# Mutating a minibinder against a Chloroflexota iron-sulfur cluster loop

The target is an iron-sulfur cluster loop protein from Chloroflexota, or possibly one domain of it.

Target sequence: MEETRAMKDLQKIAAQLLALNQQIDRRDMFPTLHPAAADLVLENPYAFCLATCLDRGTKAEVIWTIPYWLLQLLGHLDPFVIYGMQEASLASLIAQLPRKPRYTSDAPRTIREITTVIVEHFDGDASRIWKDRSAADVKATFQSVYGVGPGIANMAVLLIERTYGIRFSDLDHRYIDIKPDVHTMRVLYRLGVALAQNETQAINAAKRLNPDYPGEIDAPLWLIGRNWCVPGTPRCEECPLVNVCPQTYGG

Starting binder: QDEYLAVLREGNTEADRRELLIRFLNPFARRLPNGGGRSPLFDHMIAIMRAVAGDDPEMRAVVDLAERDPAEFLRRKDELAARLRQ

Co-folded model of the target and the binder:
């Protein structure tokens, strides 16, 4: 296989991004405002499923804090007790949240239906949804729940891989792209891999950097853009990519 | 503990509790062949069903059987569910 100087430079950038990805605190990868909320969804598969099924919109950190607030209001996240609550009781509970899901009127039914799935088919243990099961089976399970379409179900399997350290054999990771935001687009542009700050260019840049699993570098790119490669004047001397970045934009 | 489970009695009508108990029979029964005898999960599920049953004698009789003689409960589960429906 022939390599050029440009291809070797891409390989160095990719290696640094993957090394950073291995070192990221898993809490920093979840869009929550509160460390206890992040710990809850990392440690409680039912809490994870509640958040995943409600995750529609641009404010993910609001959604992923909801299980924590439900725990504070109820004093528990016992799926067998929640299974026994009527939608009107769940609606009253949702109305008490400090910050509500985007589709507030749909949430009680969504919560009731994912809880019903877990109790009736998975023995009250939400992790059994994905234990020894294919990504296709997991998607079908989530899509059976009110308000959960293909987009949420596709995201759920990716989040399960990231959260619980598993890899579904029926996913072709070569076709799993990053989900660009302003941070990832800025970082890829300033690295000189994306030619413009738009979603298409960012997706293509990630494919060139990490063709076996382009989406794998989403989190480290986001973290770099949030903490070091900030808008305006980037903090290049402290940036994890300092030794491989061309630094063509310093201000 | 009483407030923790009281929502199942006080937050539901008798008709709602009866339907809930019927719905719980399957998840409970599903665990019996796989888990065997008494366990914290078994005890927890019995406590849930008892709270759902409240003071209703027919519902309590079903939960009492499930706790006392799980094997007989398994054999009669569909009959018991049908009787609860009327």

Every structure and binding outcome here is a computer prediction, not a measurement.

## Tyr4Pro

Tyr4, in the binder's first helix, rests against target His76, Asp78 and Val81 and hydrogen-bonds to Asp78. What is the verdict on Tyr4Pro?

Prediction: Detrimental. Proline touches only His76, and binder Asn12 loses its bond to the target's Gly84 backbone. In this setting, nothing seems to make up for those losses. The starting design remains the incumbent, the best so far and the basis for the next mutant.

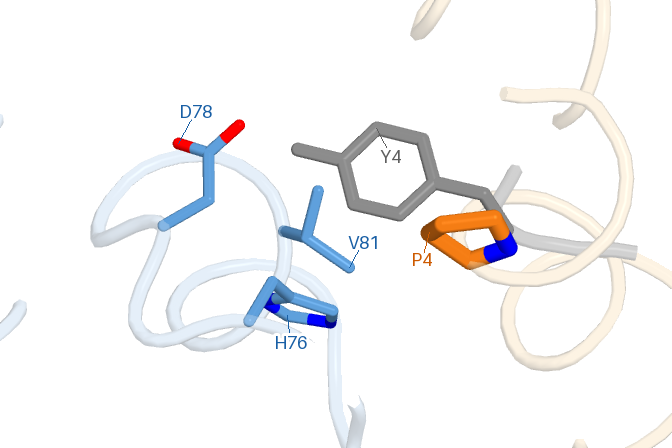
Tyr4Pro beside target His76, Asp78 and Val81, with the old side chain gray, the new one orange and target residues blue. Dashes in these pictures mark polar contacts in a single prediction; the text counts only contacts that most of the models share.

## Arg30Tyr

Binder Arg30, in the second helix, bonds to the target's His121 backbone and forms a salt bridge with Asp123. Does Arg30Tyr strengthen binding?

Prediction: No, binding weakens sharply. Tyrosine only grazes target Glu120, and binder Asn12 loses its hydrogen bonds. This acidic patch probably suits a long, positive hydrogen-bond donor better than a neutral ring.

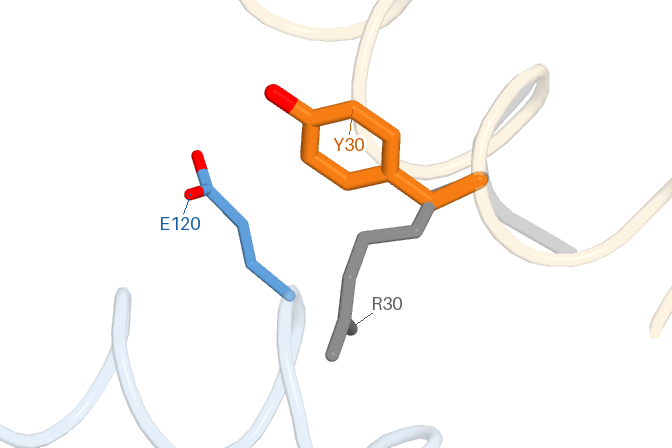
Arg30Tyr near target Glu120, with the old binder laid onto the new pose.

## Asp16Glu

Asp16, in the binder's second helix, leans on target Gln86. Would Asp16Glu be a gain or a loss?

Prediction: A gain, and this mutant becomes the incumbent. Glutamate keeps the charge and reaches one carbon farther, but it still touches just Gln86, so the contacts don't explain the improvement.

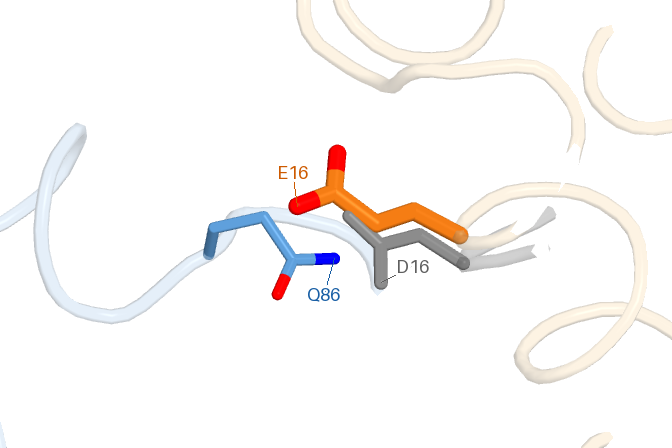
Asp16Glu beside target Gln86.

## Leu8Ile and Glu16Gln

Binder Leu8, in the first helix, lies against target Val81 and Gly84, while Glu16 meets target Gln86. Is the binder weaker or stronger with Leu8Ile and Glu16Gln?

Prediction: Much weaker. Gln16 keeps its contact, but Ile8 only brushes Val81. Isoleucine branches nearer the backbone and may fit this surface poorly, though the lost charge at position 16 could also matter.

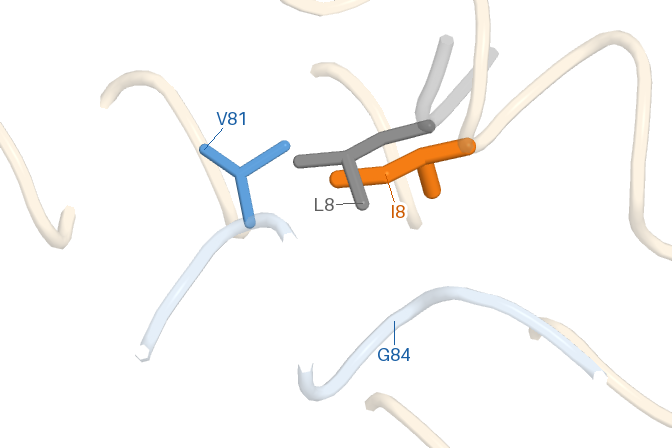
Leu8Ile beside target Val81 and Gly84.

## His44Arg and Val62Leu

In the binder's third helix, His44 hydrogen-bonds to target Asp78. Val62, in the fourth, has no lasting target contact. Do His44Arg and Val62Leu make this a weaker binder?

Prediction: Yes, a far weaker one. Arg44 forms a salt bridge with Asp78, Leu62 stays off the interface, and binder Pro27 loses touch with target Glu120. The contacts hardly explain so large a drop, but a new charge pair is no guarantee of improvement.

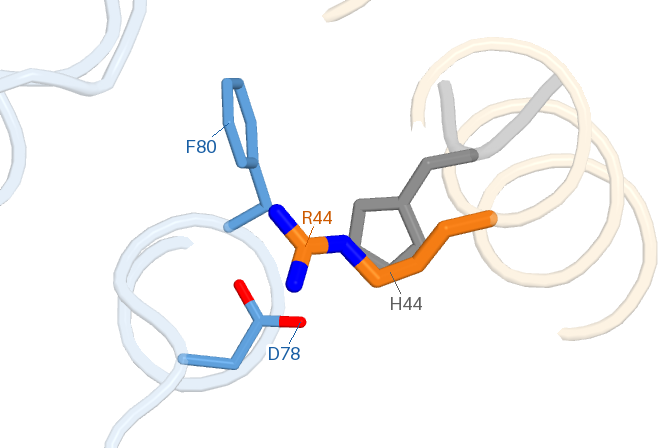
His44Arg beside target Asp78 and Phe80.

## Arg30Lys, His44Ser, Ile48Val and Asp56Asn

Binder Arg30 now bonds to the backbone of target Val119 and Glu120 and pairs with Asp123. In the third helix, His44 bonds to target Asp78 and Ile48 touches Phe80, while loop residue Asp56 has no stable partner. Quick check on these four mutations: gain, loss or wash?

Prediction: A large loss. Lys30 touches Asp123 without arginine's bonds, and binder Arg31 loses its salt bridge to that residue. Ser44 and Val48 scarcely reach the target, and Asn56 stays clear. Shortening several contact side chains together probably loosens the fit.

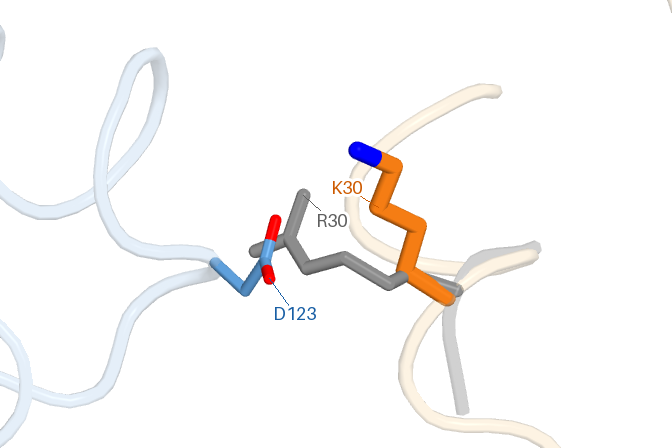
Arg30Lys near target Asp123, with the old binder laid onto the new pose.

## Tyr4Val, Glu16Arg, Phe24Asn and Arg30Leu

Binder Tyr4 touches target His76, Asp78 and Val81, and Glu16 touches Gln86. Binder Phe24, in the second helix, nestles against target Phe80 and Tyr83, while Arg30 holds the Val119 to Asp123 stretch. How do these substitutions fare?

Prediction: They are severely detrimental. No reliable bound arrangement emerges. Removing two aromatic rings, reversing one charge and deleting another offers several plausible causes that cannot be separated.

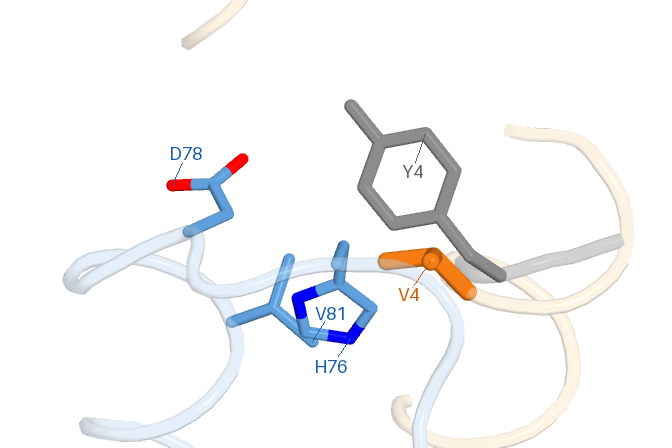
Tyr4Val near target His76, Asp78 and Val81, with the mutant laid onto the earlier design's pose.

## Asn12Met and Phe24Leu

Asn12, in a binder loop, hydrogen-bonds to target Gln86 and the Gly84 backbone. Binder Phe24 sits against target Phe80 and Tyr83. Do Asn12Met and Phe24Leu bind more strongly than the incumbent?

Prediction: No, binding weakens. Leu24 keeps both partners, but Met12 finds none, and binder Leu8 slips off Gly84. New hydrogen bonds from binder Glu16 and Arg23 apparently fail to offset the lost loop bonds, the lost ring, or both.

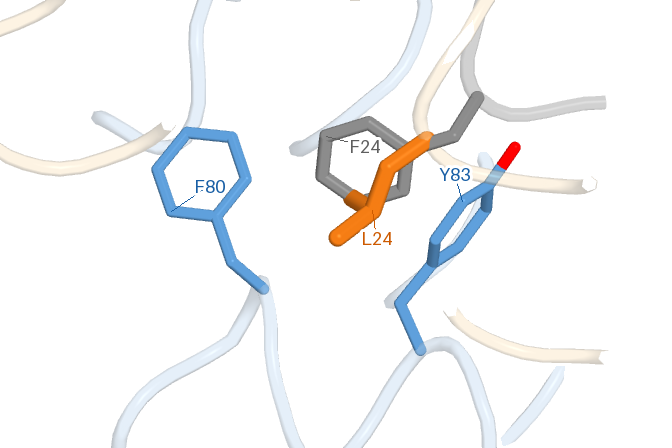
Phe24Leu beside target Phe80 and Tyr83.

## Tyr4His and Phe24Tyr

Binder Tyr4 contacts target His76, Asp78 and Val81, and binder Phe24 contacts target Phe80 and Tyr83. Would Tyr4His with Phe24Tyr be a gain or a loss?

Prediction: A gain, and both mutations join the incumbent. His4 keeps His76 and Val81. Tyr24 lies against Tyr83 and Gly84 and hydrogen-bonds to the backbone of Phe80 and Gly84, while binder Arg23 gains bonds to target Tyr83 and Thr116. A hydroxyl anchoring the ring to the target's backbone is an attractive explanation, although His4 may contribute.

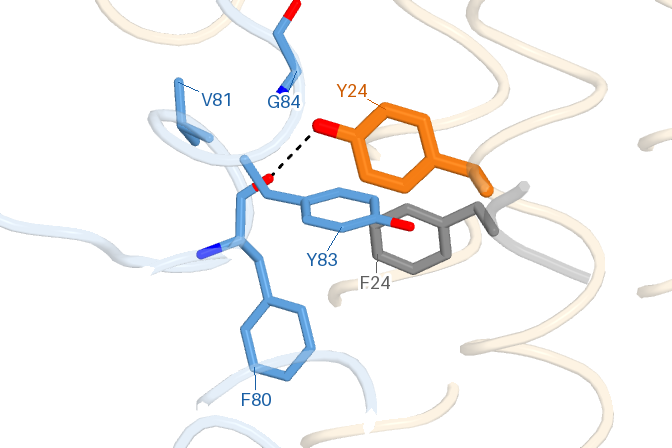
Phe24Tyr among target Phe80, Val81, Tyr83 and Gly84.

## Asn12Arg

Binder Asn12 now only skims target Gln86. Weaker or stronger with Asn12Arg?

Prediction: Neither, so the incumbent stays. Arginine rests on Gln86 and bonds to the Gly84 backbone, but binder Leu8, Arg30 and Arg31 each give up some contact. The changes may roughly cancel.

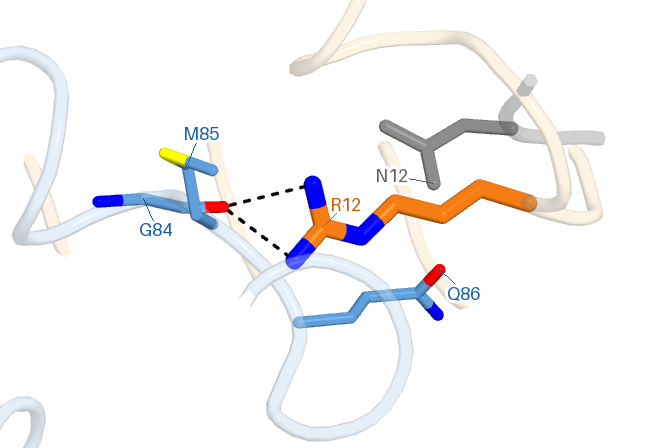
Asn12Arg beside target Gly84, Met85 and Gln86.

## Leu8Asn, Tyr24Gln, Arg30Asn and Arg31His

Binder Leu8 and Tyr24 cover the target helix around Gly84. Binder Arg30 bonds to the target's Glu120 backbone, and its neighbor Arg31 forms a salt bridge with Asp123. Might these four mutations weaken the binder?

Prediction: Yes, greatly. The mutant has no convincing docked position. Stripping hydrophobic surface and positive charge together probably undermines both parts of the interface.

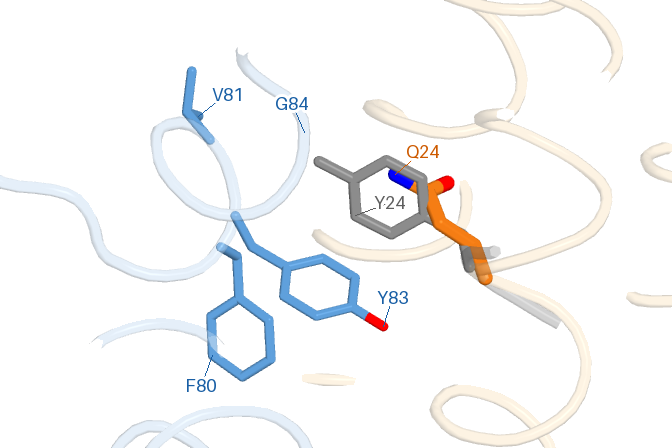
Tyr24Gln near target Phe80, Val81, Tyr83 and Gly84, with the mutant laid onto the earlier design's pose.

## Tyr24Val and Arg31Glu

Binder Tyr24 bonds to the backbone of target Phe80 and Gly84, and binder Arg31 pairs with target Asp123. Are Tyr24Val and Arg31Glu a gain, a loss or a wash?

Prediction: A heavy loss. Val24 touches only Tyr83 and has no hydroxyl to offer. Glu31 finds a salt bridge with target Arg128 but puts its negative charge near Asp123. The missing bonds and the repulsion are both plausible causes.

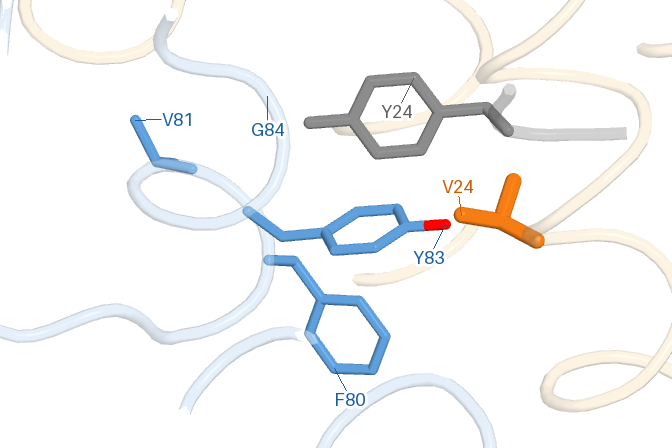
Tyr24Val among target Phe80, Val81, Tyr83 and Gly84.

## Leu8Met, Leu20Ile, Arg30Gln and Arg31Lys

Binder Leu8 touches target Val81 and Gly84, and Leu20, in the second helix, also meets Gly84. The binder's Arg30 and Arg31 engage target Glu120 and Asp123, respectively. What is the verdict on this set?

Prediction: Highly detrimental. The binder shifts on the target, and none of the new residues holds a lasting contact. The swaps look mild, which suggests that exact shape matters at one or more of these positions.

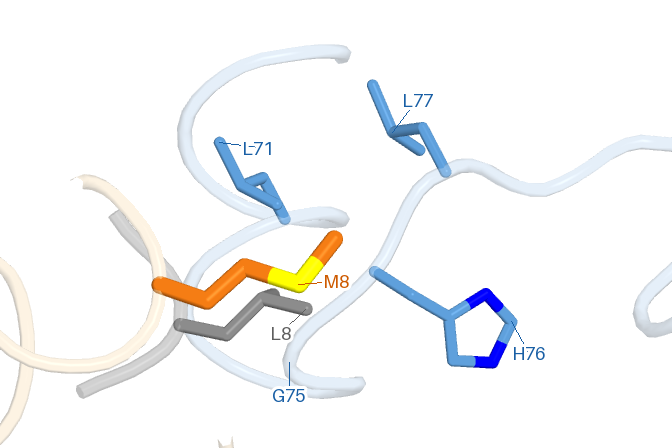
Leu8Met with target Leu71, Gly75, His76 and Leu77, and the old binder laid onto the new pose.

## Arg23Ser, Tyr24Met, Pro27Leu and His44Phe

In the binder's second helix, Arg23 bonds to target Tyr83 and Thr116, Tyr24 bonds to the Phe80 and Gly84 backbone, and Pro27 touches Tyr83 and Val119. Binder His44 bonds to target Asp78. Do these mutations bring stronger binding?

Prediction: No, binding is far weaker. The complex cannot be placed with confidence. Methionine and phenylalanine cannot reproduce the old hydrogen bonds and serine lacks arginine's reach, so lost polar anchoring is a likely cause.

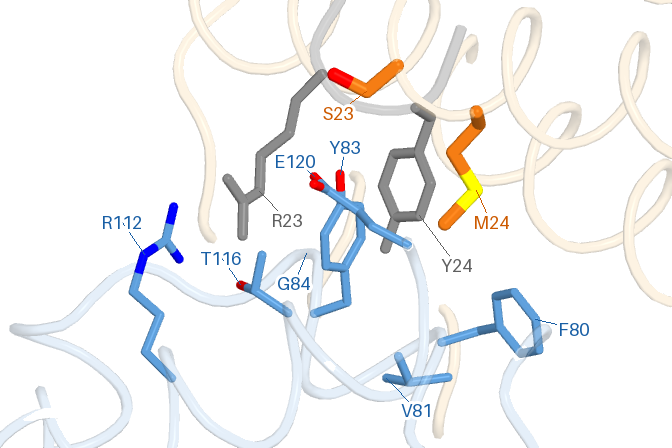
Arg23Ser and Tyr24Met near target Phe80, Tyr83, Gly84, Arg112, Thr116 and Glu120.

## His4Pro, Arg18Lys, Pro27Ile and Leu41Ala

Binder His4 touches target His76 and Val81, and Pro27 touches Tyr83 and Val119. Leu41, in the binder's third helix, meets target Phe80, while Arg18, in the second, has no regular partner. Would this combination be a gain or a loss?

Prediction: A gain, and all four mutations carry forward. Ile27 reaches Phe80 as well as Tyr83 and Val119, whereas Pro4, Lys18 and Ala41 make no lasting contact. Binder Leu5 picks up target Val81 and Arg31 picks up Phe80, though Arg23 loses some hydrogen bonds.

Isoleucine may fill this hydrophobic patch better and suit a helix better than proline, but it is not tested alone. Pro4, unfavorable earlier, is at least tolerable in this company.

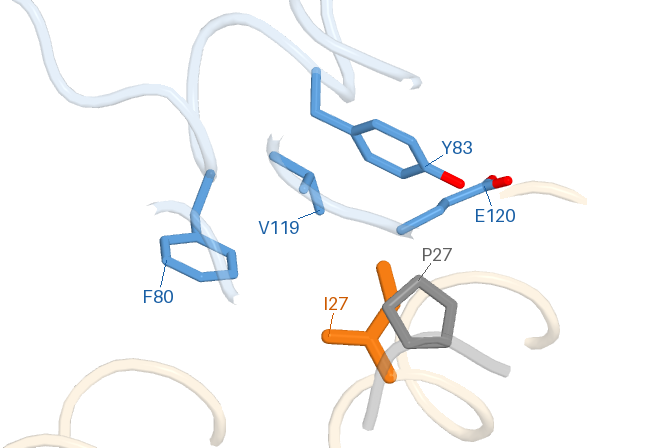
Pro27Ile among target Phe80, Tyr83, Val119 and Glu120.

## Glu10Ala

Glu10, in a binder loop, just brushes target Gln86 and Ser89. Is the binder weaker or stronger with Glu10Ala?

Prediction: Neither, and the incumbent keeps Glu10. Alanine brushes the same residues, suggesting that the glutamate adds little.

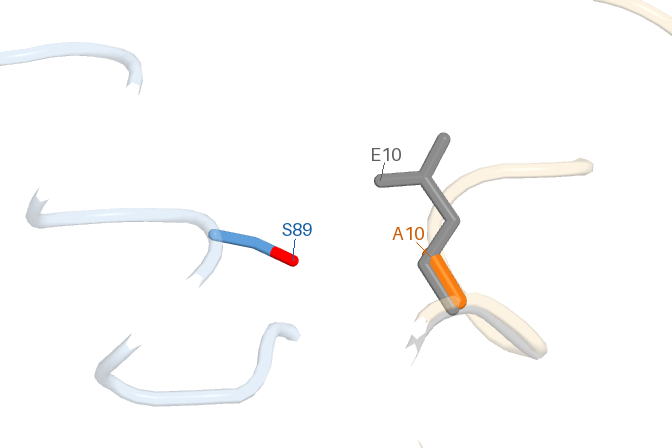
Glu10Ala near target Ser89.

## Leu20Val, Tyr24Phe, Arg31Tyr and His44Tyr

Binder Leu20 touches target Gly84, and Tyr24 bonds to the Phe80 and Gly84 backbone. Binder Arg31 rests on target Phe80 and pairs with Asp123, while His44 bonds to Asp78. Does this mutant bind the target more weakly?

Prediction: Yes, much more weakly. Val20 and Tyr44 keep their partners, but Phe24 sits in place without hydrogen bonds and Tyr31 disengages. Binder Ile27 and Ile48 also lose Phe80. Lost polar anchors and looser packing could both contribute.

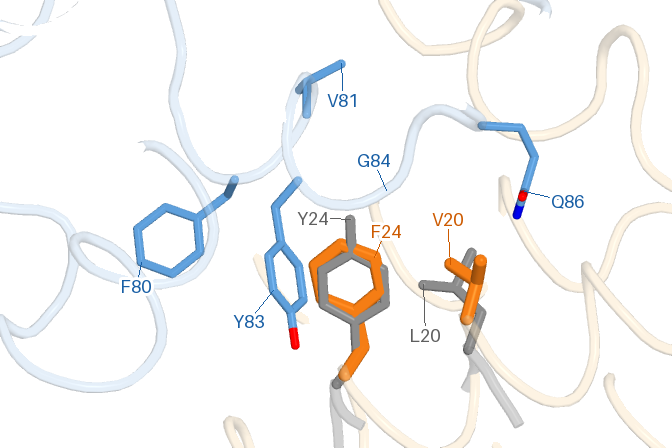
Tyr24Phe and Leu20Val near target Phe80, Val81, Tyr83, Gly84 and Gln86.

## The best design

The best design carries Tyr4Pro, Asp16Glu, Arg18Lys, Phe24Tyr, Pro27Ile and Leu41Ala. It is predicted to bind far better than the starting design, with a confidently modelled interface.

Final binder: QDEPLAVLREGNTEAERKELLIRYLNIFARRLPNGGGRSPAFDHMIAIMRAVAGDDPEMRAVVDLAERDPAEFLRRKDELAARLRQ

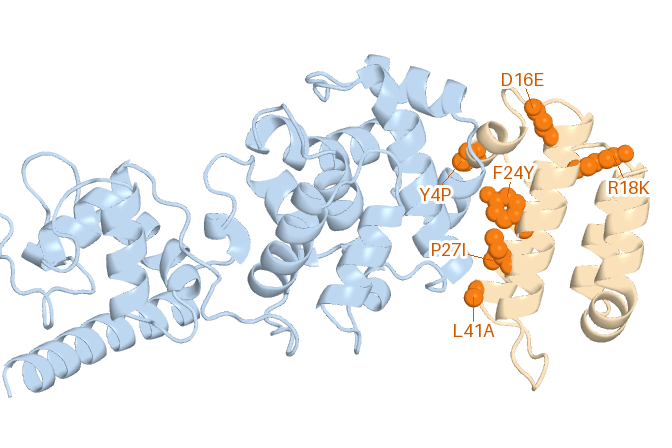
The final complex, with the target pale blue, the binder pale orange and side chains that differ from the start as orange spheres.

## What this target wants

The predictions favor hydrophobic cover for the target helix spanning Phe80 to Gly84. Binder Ile27, Met45 and Ile48 gather around target Phe80, Leu5 and Leu8 cover Val81, and Leu8 and Leu20 meet Gly84. At binder position 24 they favor tyrosine, whose ring lies against target Tyr83 while its hydroxyl can bond to the backbone.

Around that core, the favored polar residues are binder Arg23 against target Tyr83, Arg31 paired with Asp123, and His44 bonded to Asp78. Glutamate is preferred to aspartate at binder position 16, for unclear reasons. Binder Arg30 is worth keeping too: it has no lasting contact in the final model, but every mutant replacing it is predicted to be far weaker.

Binder positions 10 and 12 tolerate alanine and arginine, respectively. The predictions argue against replacing Leu8 or His44, removing the ring at 24, or putting negative charge near target Asp123, although these warnings rest on mutants with several changes at once.